# Fitting a minibinder to a Botrimarina mediterranea protein

A leucine on a long loop offered a conspicuous hydrophobic handhold among the charged side chains of this site. It belonged to the target, a carboxypeptidase regulatory-like domain-containing protein from Botrimarina mediterranea.

Target sequence: MLRGSNRPPSTQAFFNSLEDFLGMMNIRLFPLTAACSLVAIATLGCSQPDDGKVARVPVQGTLLVKGAPAAGARIVFYPKDDSLKGAGMPTPGGTTEEDGTFQLTSFEPGDGAPVGDYNVTIVWREEIPEGKSLDTFQPKDRLNGRYASAEKSGLEITVPEGGGTLPPIEIP

Starting binder, 83 residues: MSILEELLYRFRDILEKKKQKGTHKSEYERGIKIVDKVMEDPDNKEYREELIKYLEKILELLEFDPYEPRVIRSLLIVLKAMQ

Modelled complex:
């Protein structure tokens, strides 16, 4: 029975094609675009140097209230997993931008959150009227405290392995 | 640079970034002016009291990412110790 190099492509041909494809991408085009190659070093999952703290993944999302971006809302992720509670463990949080987007912070700006399941809270205060200050105006929560308690908010969100962009958080 | 100066710079940077994000802009600009008065004359007790009041109000009534309250509370401790 002949087992020569004529064997139809199977796992061997697949690996050779993949290795050639990767080699061509690395060698043929990228030397001329070395500056663009450095952009691709932007890390997979934004892995952080080991700082002795719990591992985090980058997390961003968007808050919509009645279909519109909610700017200036505070969002907090309270871990459900007991292993993520206690001393030295973060309560990741973020504040929404004008377009309703946010990034989570645990220890350092934008460093994300541990992978896991969370009860999420939202507080979205009124804008301070022109000519007023916190000395003369007390902004109320525009959501009437409905999402202000982790136990009662009803918002359960999973931070997946690798992190990334969450599905929009939509408040009716 | 002193501990107070370091905390004032850090807090001022927080306010500038929050002002640029669009919400509560005039309140953050008011805070920057209060910080700048303390930076110009840290021995002025009225300026320090004004900043203490501002810091307590924003912690109570506005929303912050987790690292921001650490700066604010540290600044409060230092300012109150000077009183």
């Amino acid at each position: 029975m002949l087992r020569g190099s004529n064997r139809p492509p199977s796992t061997q041909a697949f690996f050779n094609s993949l290795e050639d494809f990767l080699g061509m991408m690395n060698i043929r085009l990228f030397p001329l675009t070395a500056a663009c190659s450095l952009v691709a070093i932007a890390t997979l999952g934004c892995s952080q140097p080991d700082d002795g703290k719990v591992a985090r993944v980058p997390v961003q999302g968007t808050l919509l209230v009645k279909g519109a971006p909610a700017a200036g809302a505070r969002i907090v992720f309270y871990p459900k997993d007991d292993s993520l509670k206690g001393a030295g463990m973060p309560t990741p949080g973020g504040t929404t931008e004008e377009d309703g987007t946010f990034q989570l912070t645990s220890f350092e700006p934008g460093d994300g959150a541990p992978v896991g399941d969370y009860n999420v809270t939202i507080v979205w205060r009124e804008e301070i009227p022109e000519g007023k200050s916190l000395d003369t105006f007390q902004p109320k929560d525009r959501l009437n405290g409905r999402y202000a308690s982790a136990e009662k908010s009803g918002l359960e969100i999973t931070v997946p392995e690798g992190g990334g962009t969450l599905p929009p958080i939509e408040i009716p | 640079m002193s501990i107070l100066e370091e905390l004032l710079y850090r807090f001022r940077d927080i306010l500038e970034k929050k002002k640029q994000k669009g919400t509560h802009k005039s309140e953050y600009e008011r805070g920057i002016k209060i910080v700048d008065k303390v930076m110009e004359d840290p021995d002025n007790k009225e300026y320090r009291e004004e900043l203490i009041k501002y810091l307590e109000k924003i912690l109570e009534l506005l929303e912050f990412d987790p690292y921001e309250p650490r700066v604010i509370r540290s600044l409060l401790i230092v300012l109150k110790a000077m009183q």

All structures were predicted, and every binding outcome was computed from those models rather than measured.

The binder's second and third helices gathered around that leucine, Leu134, while the loop after the third helix lay against the target's strands. Each variant carried two binder mutations and was compared with the running best, initially the starting design.

## 1. Glu63Gln and Tyr67Phe

Glu63Gln with Tyr67Phe likely disfavored complex formation, and strongly. Glu63, in the loop after helix 3, had formed a salt bridge with target Arg125 and lain against Arg74 and Val123; Tyr67, in helix 4, had rested on target Pro109. The variant gave no reliable pose, so losing the charge was only a plausible cause.

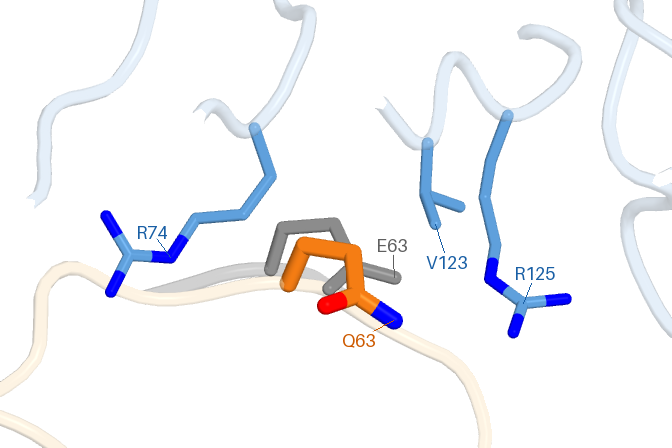
Glu63Gln near target Arg74, Val123 and Arg125, with the old side chain gray, the new one orange and target residues blue. Here and below, any dashes link polar atoms that lie close in one sampled model; the text counts only contacts that most of the models share.

## 2. Glu60Arg and Glu63Tyr

Glu60Arg with Glu63Tyr brought a predicted loss in affinity. Position 60, in helix 3, only grazed target Arg125 before and after. Tyr63 kept the packing and hydrogen-bonded to Arg125, perhaps a poor substitute for a salt bridge. The binder shifted, and its Ile58 left target Leu134.

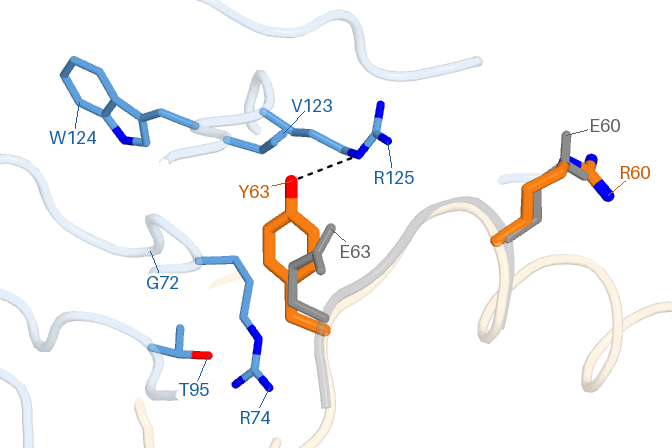
Glu63Tyr and Glu60Arg near target Arg74, Val123 and Arg125, with the old binder laid onto the new pose.

## 3. Asp65Gln and Pro66Tyr

According to the model, Asp65Gln with Pro66Tyr likely diminished binding. Gln65 held nothing steadily, whereas Asp65 had hydrogen-bonded to target Thr95. Tyr66 traded proline's contacts with target Gly93 and Thr105 for Ser106 and Phe107 as the pose moved. Larger side chains may have fitted this binder loop poorly.

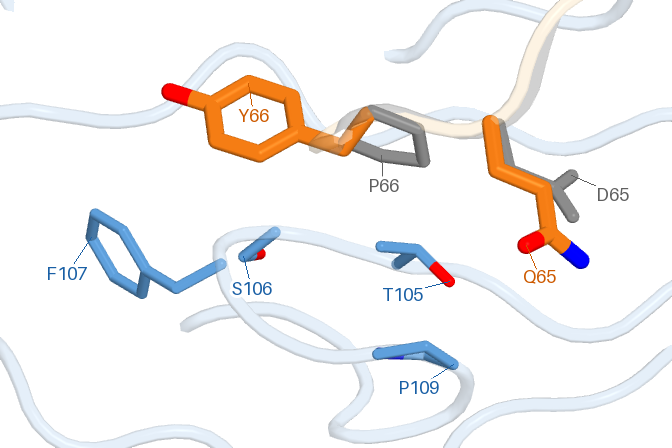
Asp65Gln and Pro66Tyr near target Thr105, Ser106 and Phe107, with the old binder laid onto the new pose.

## 4. Lys25Val and Leu62Phe

With Lys25Val and Leu62Phe, binding was expected to decrease. Val25, in helix 2, gave up a marginal contact with target Glu98. Phe62 sat against target Leu134 as the leucine had, but neighboring Glu63 lost its salt bridge to target Arg125, suggesting that the ring disturbed the loop.

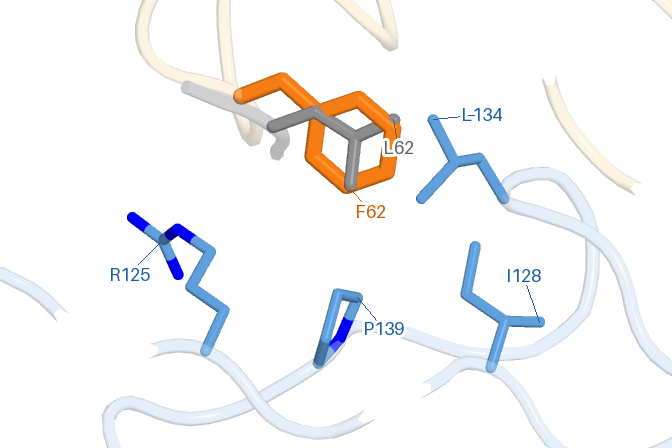
Leu62Phe among target Arg125, Ile128, Leu134 and Pro139.

## 5. Lys21Phe and Leu61Gln

Next came Lys21Phe with Leu61Gln, which was predicted to hurt binding. Phe21, in helix 1, still touched target Glu97 but could not replace lysine's salt bridge. Gln61, in helix 3, kept leucine's contacts with target Leu134, Gln138 and Pro139 in a shifted pose, though a polar amide probably suited that largely nonpolar patch less well.

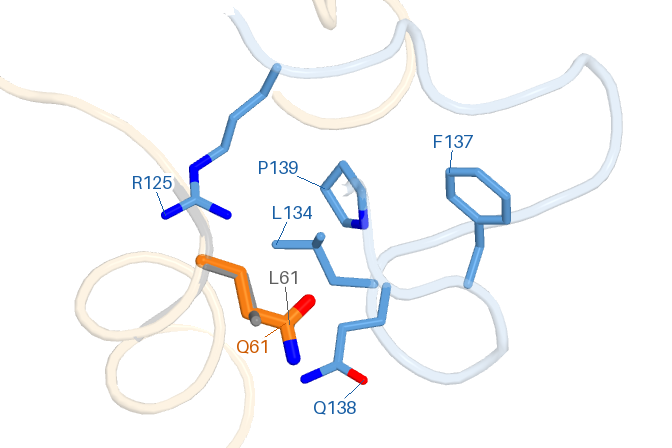
Leu61Gln near target Leu134, Gln138 and Pro139, with the old binder laid onto the new pose.

## 6. Leu61Phe and Asp65Asn

Leu61Phe with Asp65Asn likely favored complex formation, and this variant became the running best. Phe61 kept the same target partners, including a backbone hydrogen bond to Arg125, and its ring may have covered Leu134 and Pro139 more fully. As the pose adjusted, Asn65 left target Gly94 and Thr95 for Thr105. Neither mutation could be credited alone.

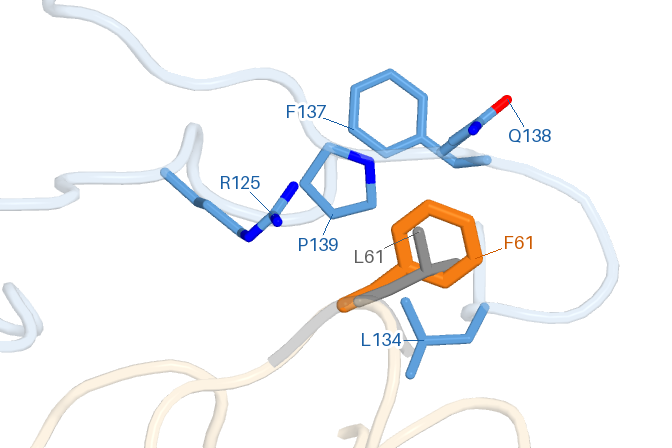
Leu61Phe near target Arg125, Leu134, Gln138 and Pro139.

## 7. Lys25His and Tyr67Phe

For Lys25His with Tyr67Phe, computed affinity was essentially unchanged, and neither was kept. His25 made no lasting contact. Phe67 stayed on target Pro109 and added target Met24, while binder His24 lost its backbone hydrogen bond to target Glu127. The tyrosine hydroxyl appeared dispensable, which pointed toward Glu63Gln as the trouble in variant 1.

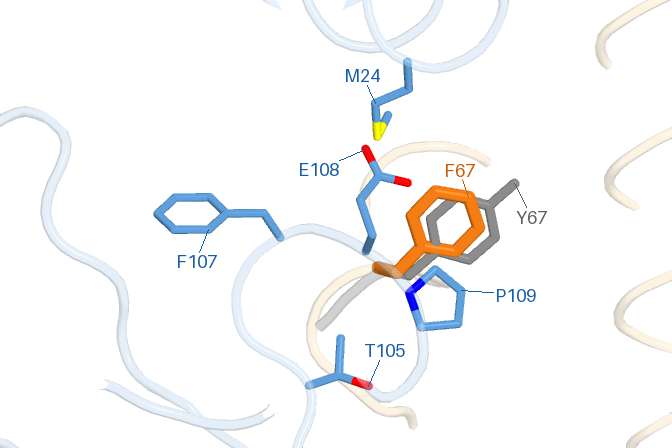
Tyr67Phe near target Met24 and Pro109, with the old binder laid onto the new pose.

## 8. Lys18Arg and Lys53Gln

The model indicated that Lys18Arg with Lys53Gln likely weakened binding. Arg18, in helix 1, turned a glancing contact with target Thr95 into packing and a hydrogen bond. However, Gln53, in helix 3, lost the salt bridge to target Asp135, and binder Glu63 lost one that the running best made with target Arg74. Those charge pairs may have outweighed the gain.

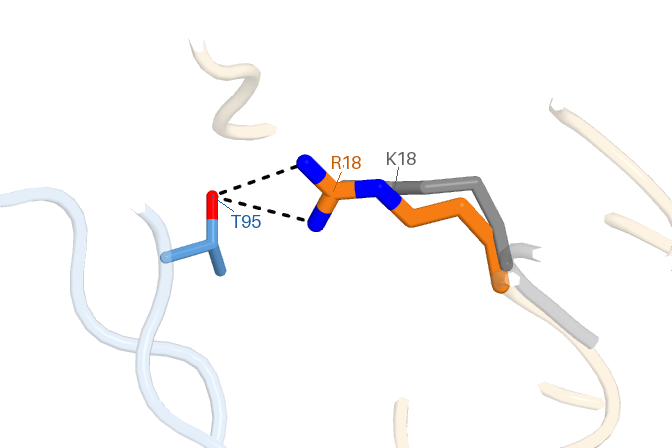
Lys18Arg beside target Thr95.

## 9. Lys57Val and Pro66Ala

Once Lys57Val and Pro66Ala were introduced, binding was expected to fall sharply. Lys57, in helix 3, had leaned on target Leu134, and Pro66 on target Gly93 and Thr105. No dependable pose emerged. Shortening the lysine may have uncovered Leu134, and removing the proline may have loosened the binder's loop.

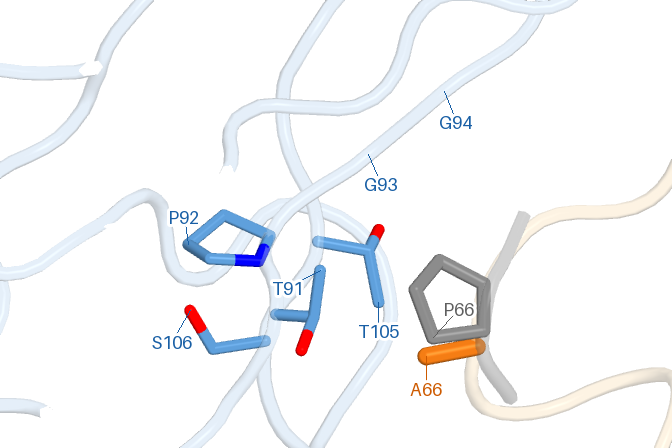
Pro66Ala near target Gly93 and Thr105, with the variant laid onto the earlier design's pose.

## 10. Thr23Ile and Ser26Asn

Then came Thr23Ile with Ser26Asn, which was predicted to help binding and was carried forward. Ile23, in the loop after helix 1, kept threonine's contacts with target Ala71 and Gly72, a small nonpolar surface that plausibly preferred isoleucine. Asn26, in helix 2, just reached target Glu130, where serine had held nothing. Binder positions 23 and 24 both loosened from target Glu127, so the contacts explained the gain only partly.

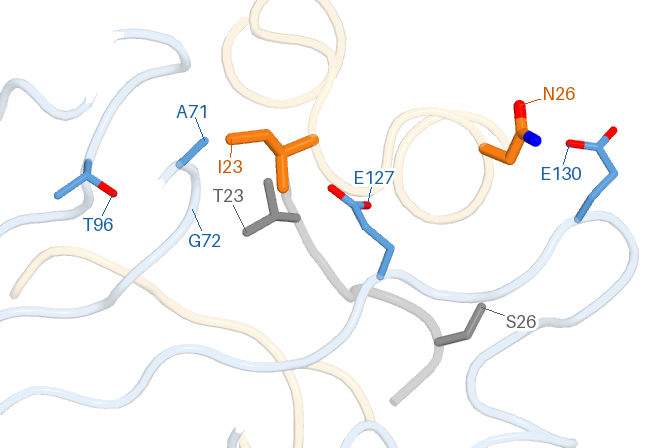
Thr23Ile and Ser26Asn near target Ala71, Gly72, Glu127 and Glu130.

## 11. Glu60Asp and Glu63Asp

Glu60Asp with Glu63Asp likely disfavored complex formation by a wide margin. Asp60 gained a backbone hydrogen bond to target Arg125. Asp63, however, lay against target Gly72, Ala73 and Thr95, abandoning glutamate's salt bridges to Arg74 and Arg125. Keeping the charge apparently did not guarantee keeping its partners.

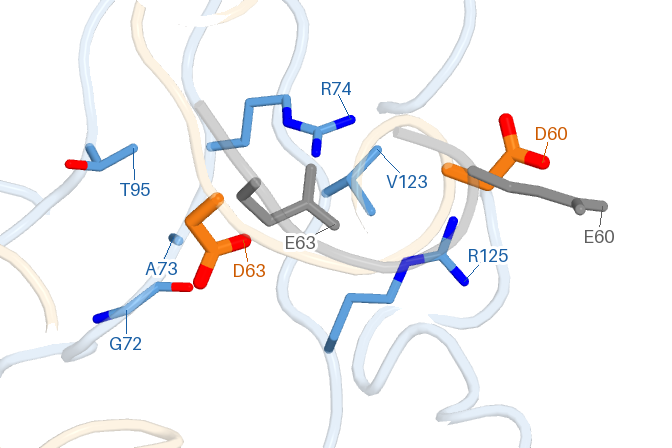
Glu63Asp and Glu60Asp near target Gly72, Ala73, Arg74, Thr95 and Arg125.

## 12. Lys21Tyr and Phe61Thr

Lys21Tyr with Phe61Thr showed a large predicted loss in affinity. Tyr21 stayed against target Glu97, exchanging the salt bridge for a backbone hydrogen bond with Glu98. Thr61 made a backbone hydrogen bond to target Arg125 but lost the ring's packing on Leu134, Gln138 and Pro139. Threonine was probably too small to span that patch.

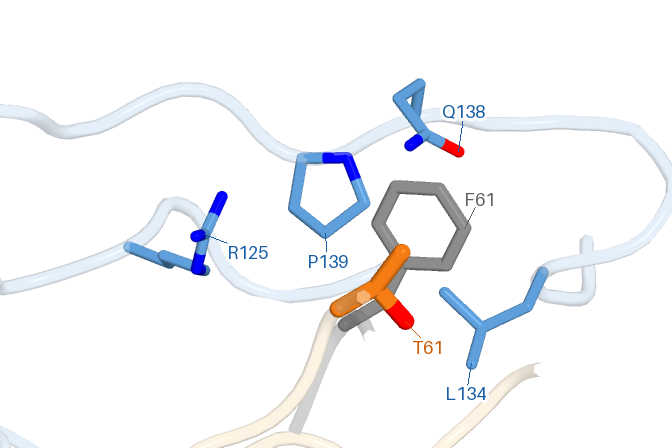
Phe61Thr near target Arg125, Leu134, Gln138 and Pro139.

## 13. Gly22Leu and Glu63Gln

By the model's account, Gly22Leu with Glu63Gln likely reduced binding. Leu22, in the first loop, settled against target Glu98, which glycine had only brushed. Gln63 still touched target Arg74 and made a backbone hydrogen bond to Thr95, but the salt bridges were gone. A neutral amide again seemed inadequate beside the arginines.

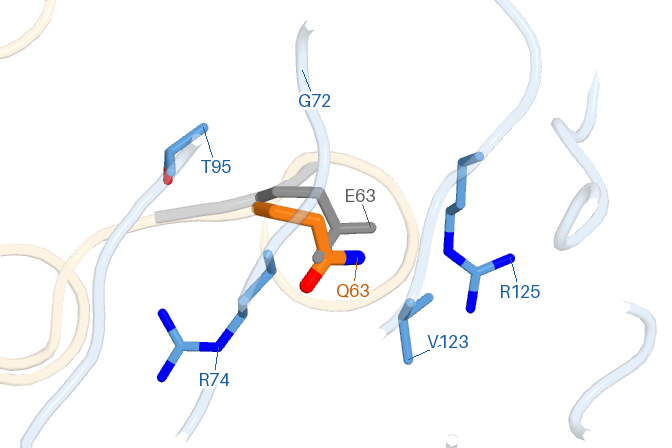
Glu63Gln near target Arg74, Thr95 and Arg125.

## 14. Ile23Arg and Glu27His

With Ile23Arg and Glu27His, binding was expected to drop steeply. Arg23 kept target Ala71 and Gly72 and added a salt bridge to Glu127. His27, in helix 2, still touched target Leu134 but lost glutamate's hydrogen bond to that residue's backbone and its packing on Ile128 and Ser133. Binder Arg30 and Ile58 also let go of this loop, and Glu63 lost its bridge to target Arg74. The weakened hold on the loop probably mattered most.

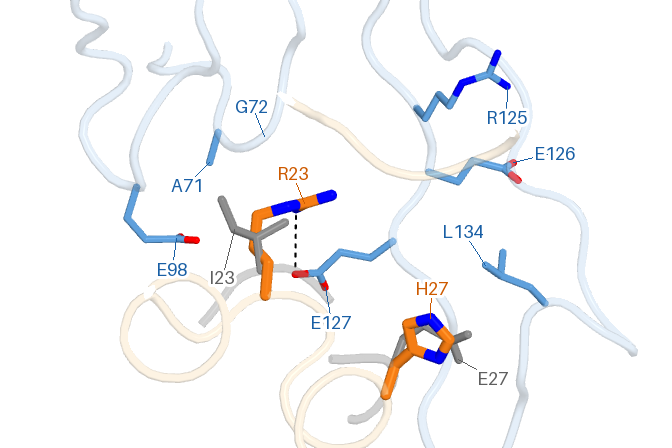
Ile23Arg and Glu27His near target Ala71, Gly72, Glu127 and Leu134.

## 15. His24Gln and Ser74Ala

The next pair, His24Gln with Ser74Ala, was predicted to help binding and became the running best. His24 had only skimmed the target's loop. Gln24 hydrogen-bonded to the backbone of Glu126 and Ile128, bonded through its own backbone to Glu127, and lay against Glu127 and Ile128. A flexible amide, both donor and acceptor, suits exposed backbone. The pose shifted, and binder Asn26 gained a hydrogen bond to target Glu130. Ala74, in helix 4, merely dropped a faint contact with target Ser17, so Gln24 was the likelier contributor.

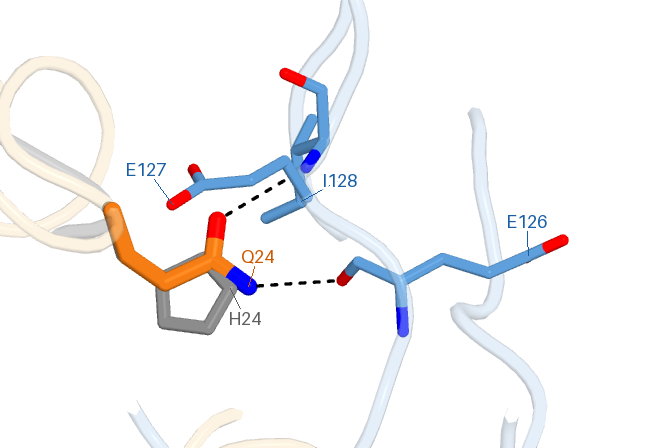
His24Gln beside target Glu126, Glu127 and Ile128.

## 16. Glu27Arg and Glu63Arg

Glu27Arg with Glu63Arg likely worked heavily against complex formation. No trustworthy pose was found. Glu27 had accepted a hydrogen bond from the backbone of target Leu134, which an arginine side chain cannot do, and Arg63 would have put positive charge beside target Arg74 and Arg125. Either could have been responsible.

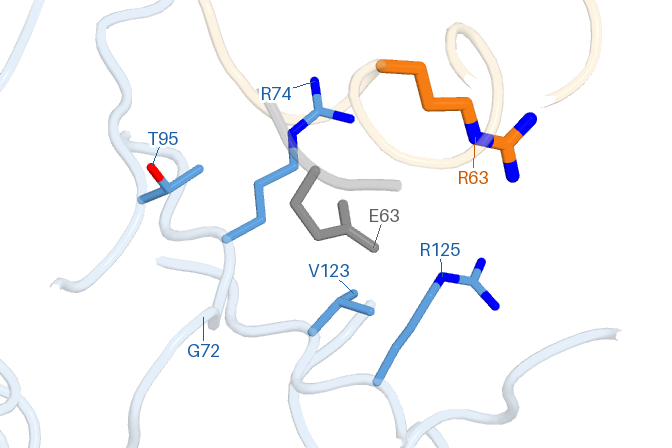
Glu63Arg near target Arg74 and Arg125, with the variant laid onto the earlier design's pose.

## 17. Lys53Ile and Glu63Asp

Lys53Ile with Glu63Asp gave a loss in computed affinity. This time Asp63 preserved glutamate's packing and its salt bridge to target Arg125, so aspartate could reach. Ile53 lost the bridge to target Asp135, as Gln53 had, making that the more evident cost.

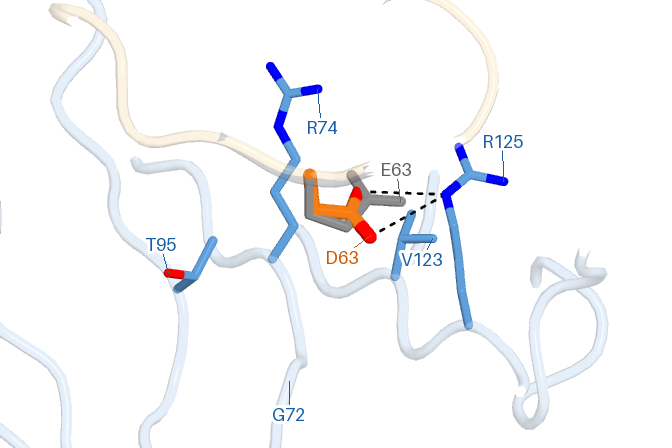
Glu63Asp near target Arg74 and Arg125.

## 18. Lys21Tyr and Asn26Ser

In the model, Lys21Tyr with Asn26Ser likely diminished binding greatly. Tyr21 touched target Glu97 without lysine's salt bridge, and the shorter Ser26 lost the hydrogen bond to target Glu130. These polar links may have steadied this edge of the interface, though their shares could not be separated.

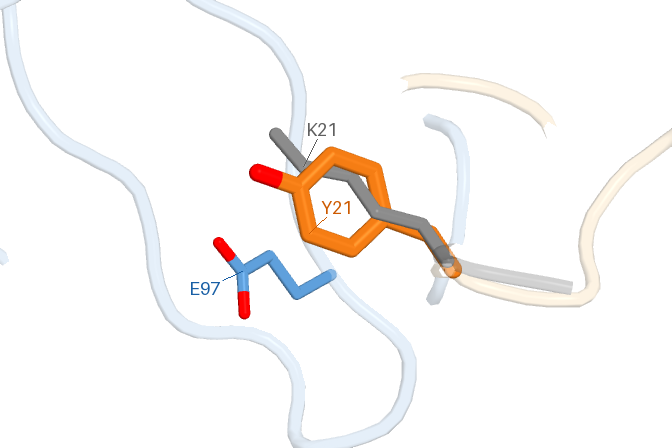
Lys21Tyr beside target Glu97, with the old binder laid onto the new pose.

## What the target wanted

The best design was variant 15, carrying Thr23Ile, His24Gln, Ser26Asn, Leu61Phe, Asp65Asn and Ser74Ala. Its predicted binding far exceeded that of the start, and its interface was modelled with confidence.

Final sequence: MSILEELLYRFRDILEKKKQKGIQKNEYERGIKIVDKVMEDPDNKEYREELIKYLEKILEFLEFNPYEPRVIRALLIVLKAMQ

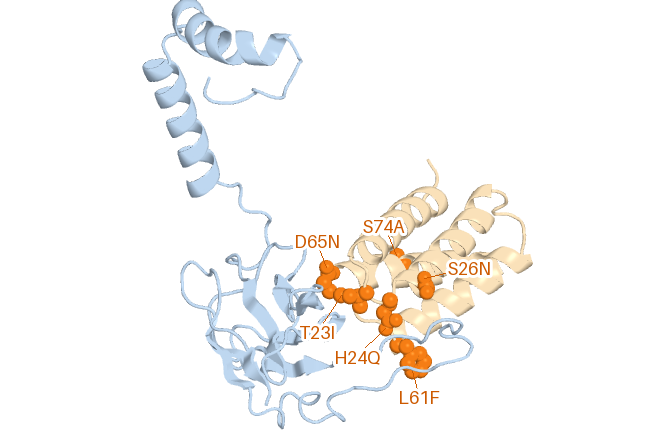
The final complex, with the target pale blue, the binder pale orange and side chains that differ from the start as orange spheres.

The predictions favored enclosing target Leu134 with binder Lys57, Ile58, Leu62 and a large hydrophobic residue at 61, where phenylalanine also covered Gln138 and Pro139. They favored polar groups along the same target loop: Glu27 and Gln24 for its backbone, and Asn26 for Glu130. Nearby, nonpolar Ile23 suited target Ala71 and Gly72.

Around this center, the models preferred complementary charges: binder Glu63 facing Arg125 and Arg74, Lys21 facing Glu97, and Lys53 and Arg30 facing Asp135. Compact Asn65 and Pro66 fitted against target Thr105, binder Arg70 hydrogen-bonded to the backbone of Phe107, and either tyrosine or phenylalanine at 67 served for Pro109.

With the caveat that mutations always came in pairs, the predictions argued against removing the charge at binder positions 21, 53 or 63, replacing Glu27 or Pro66, shortening Lys57, enlarging Leu62, or putting a small or polar residue at 61. New contacts generally failed to compensate when an established salt bridge or the grip on target Leu134 was lost.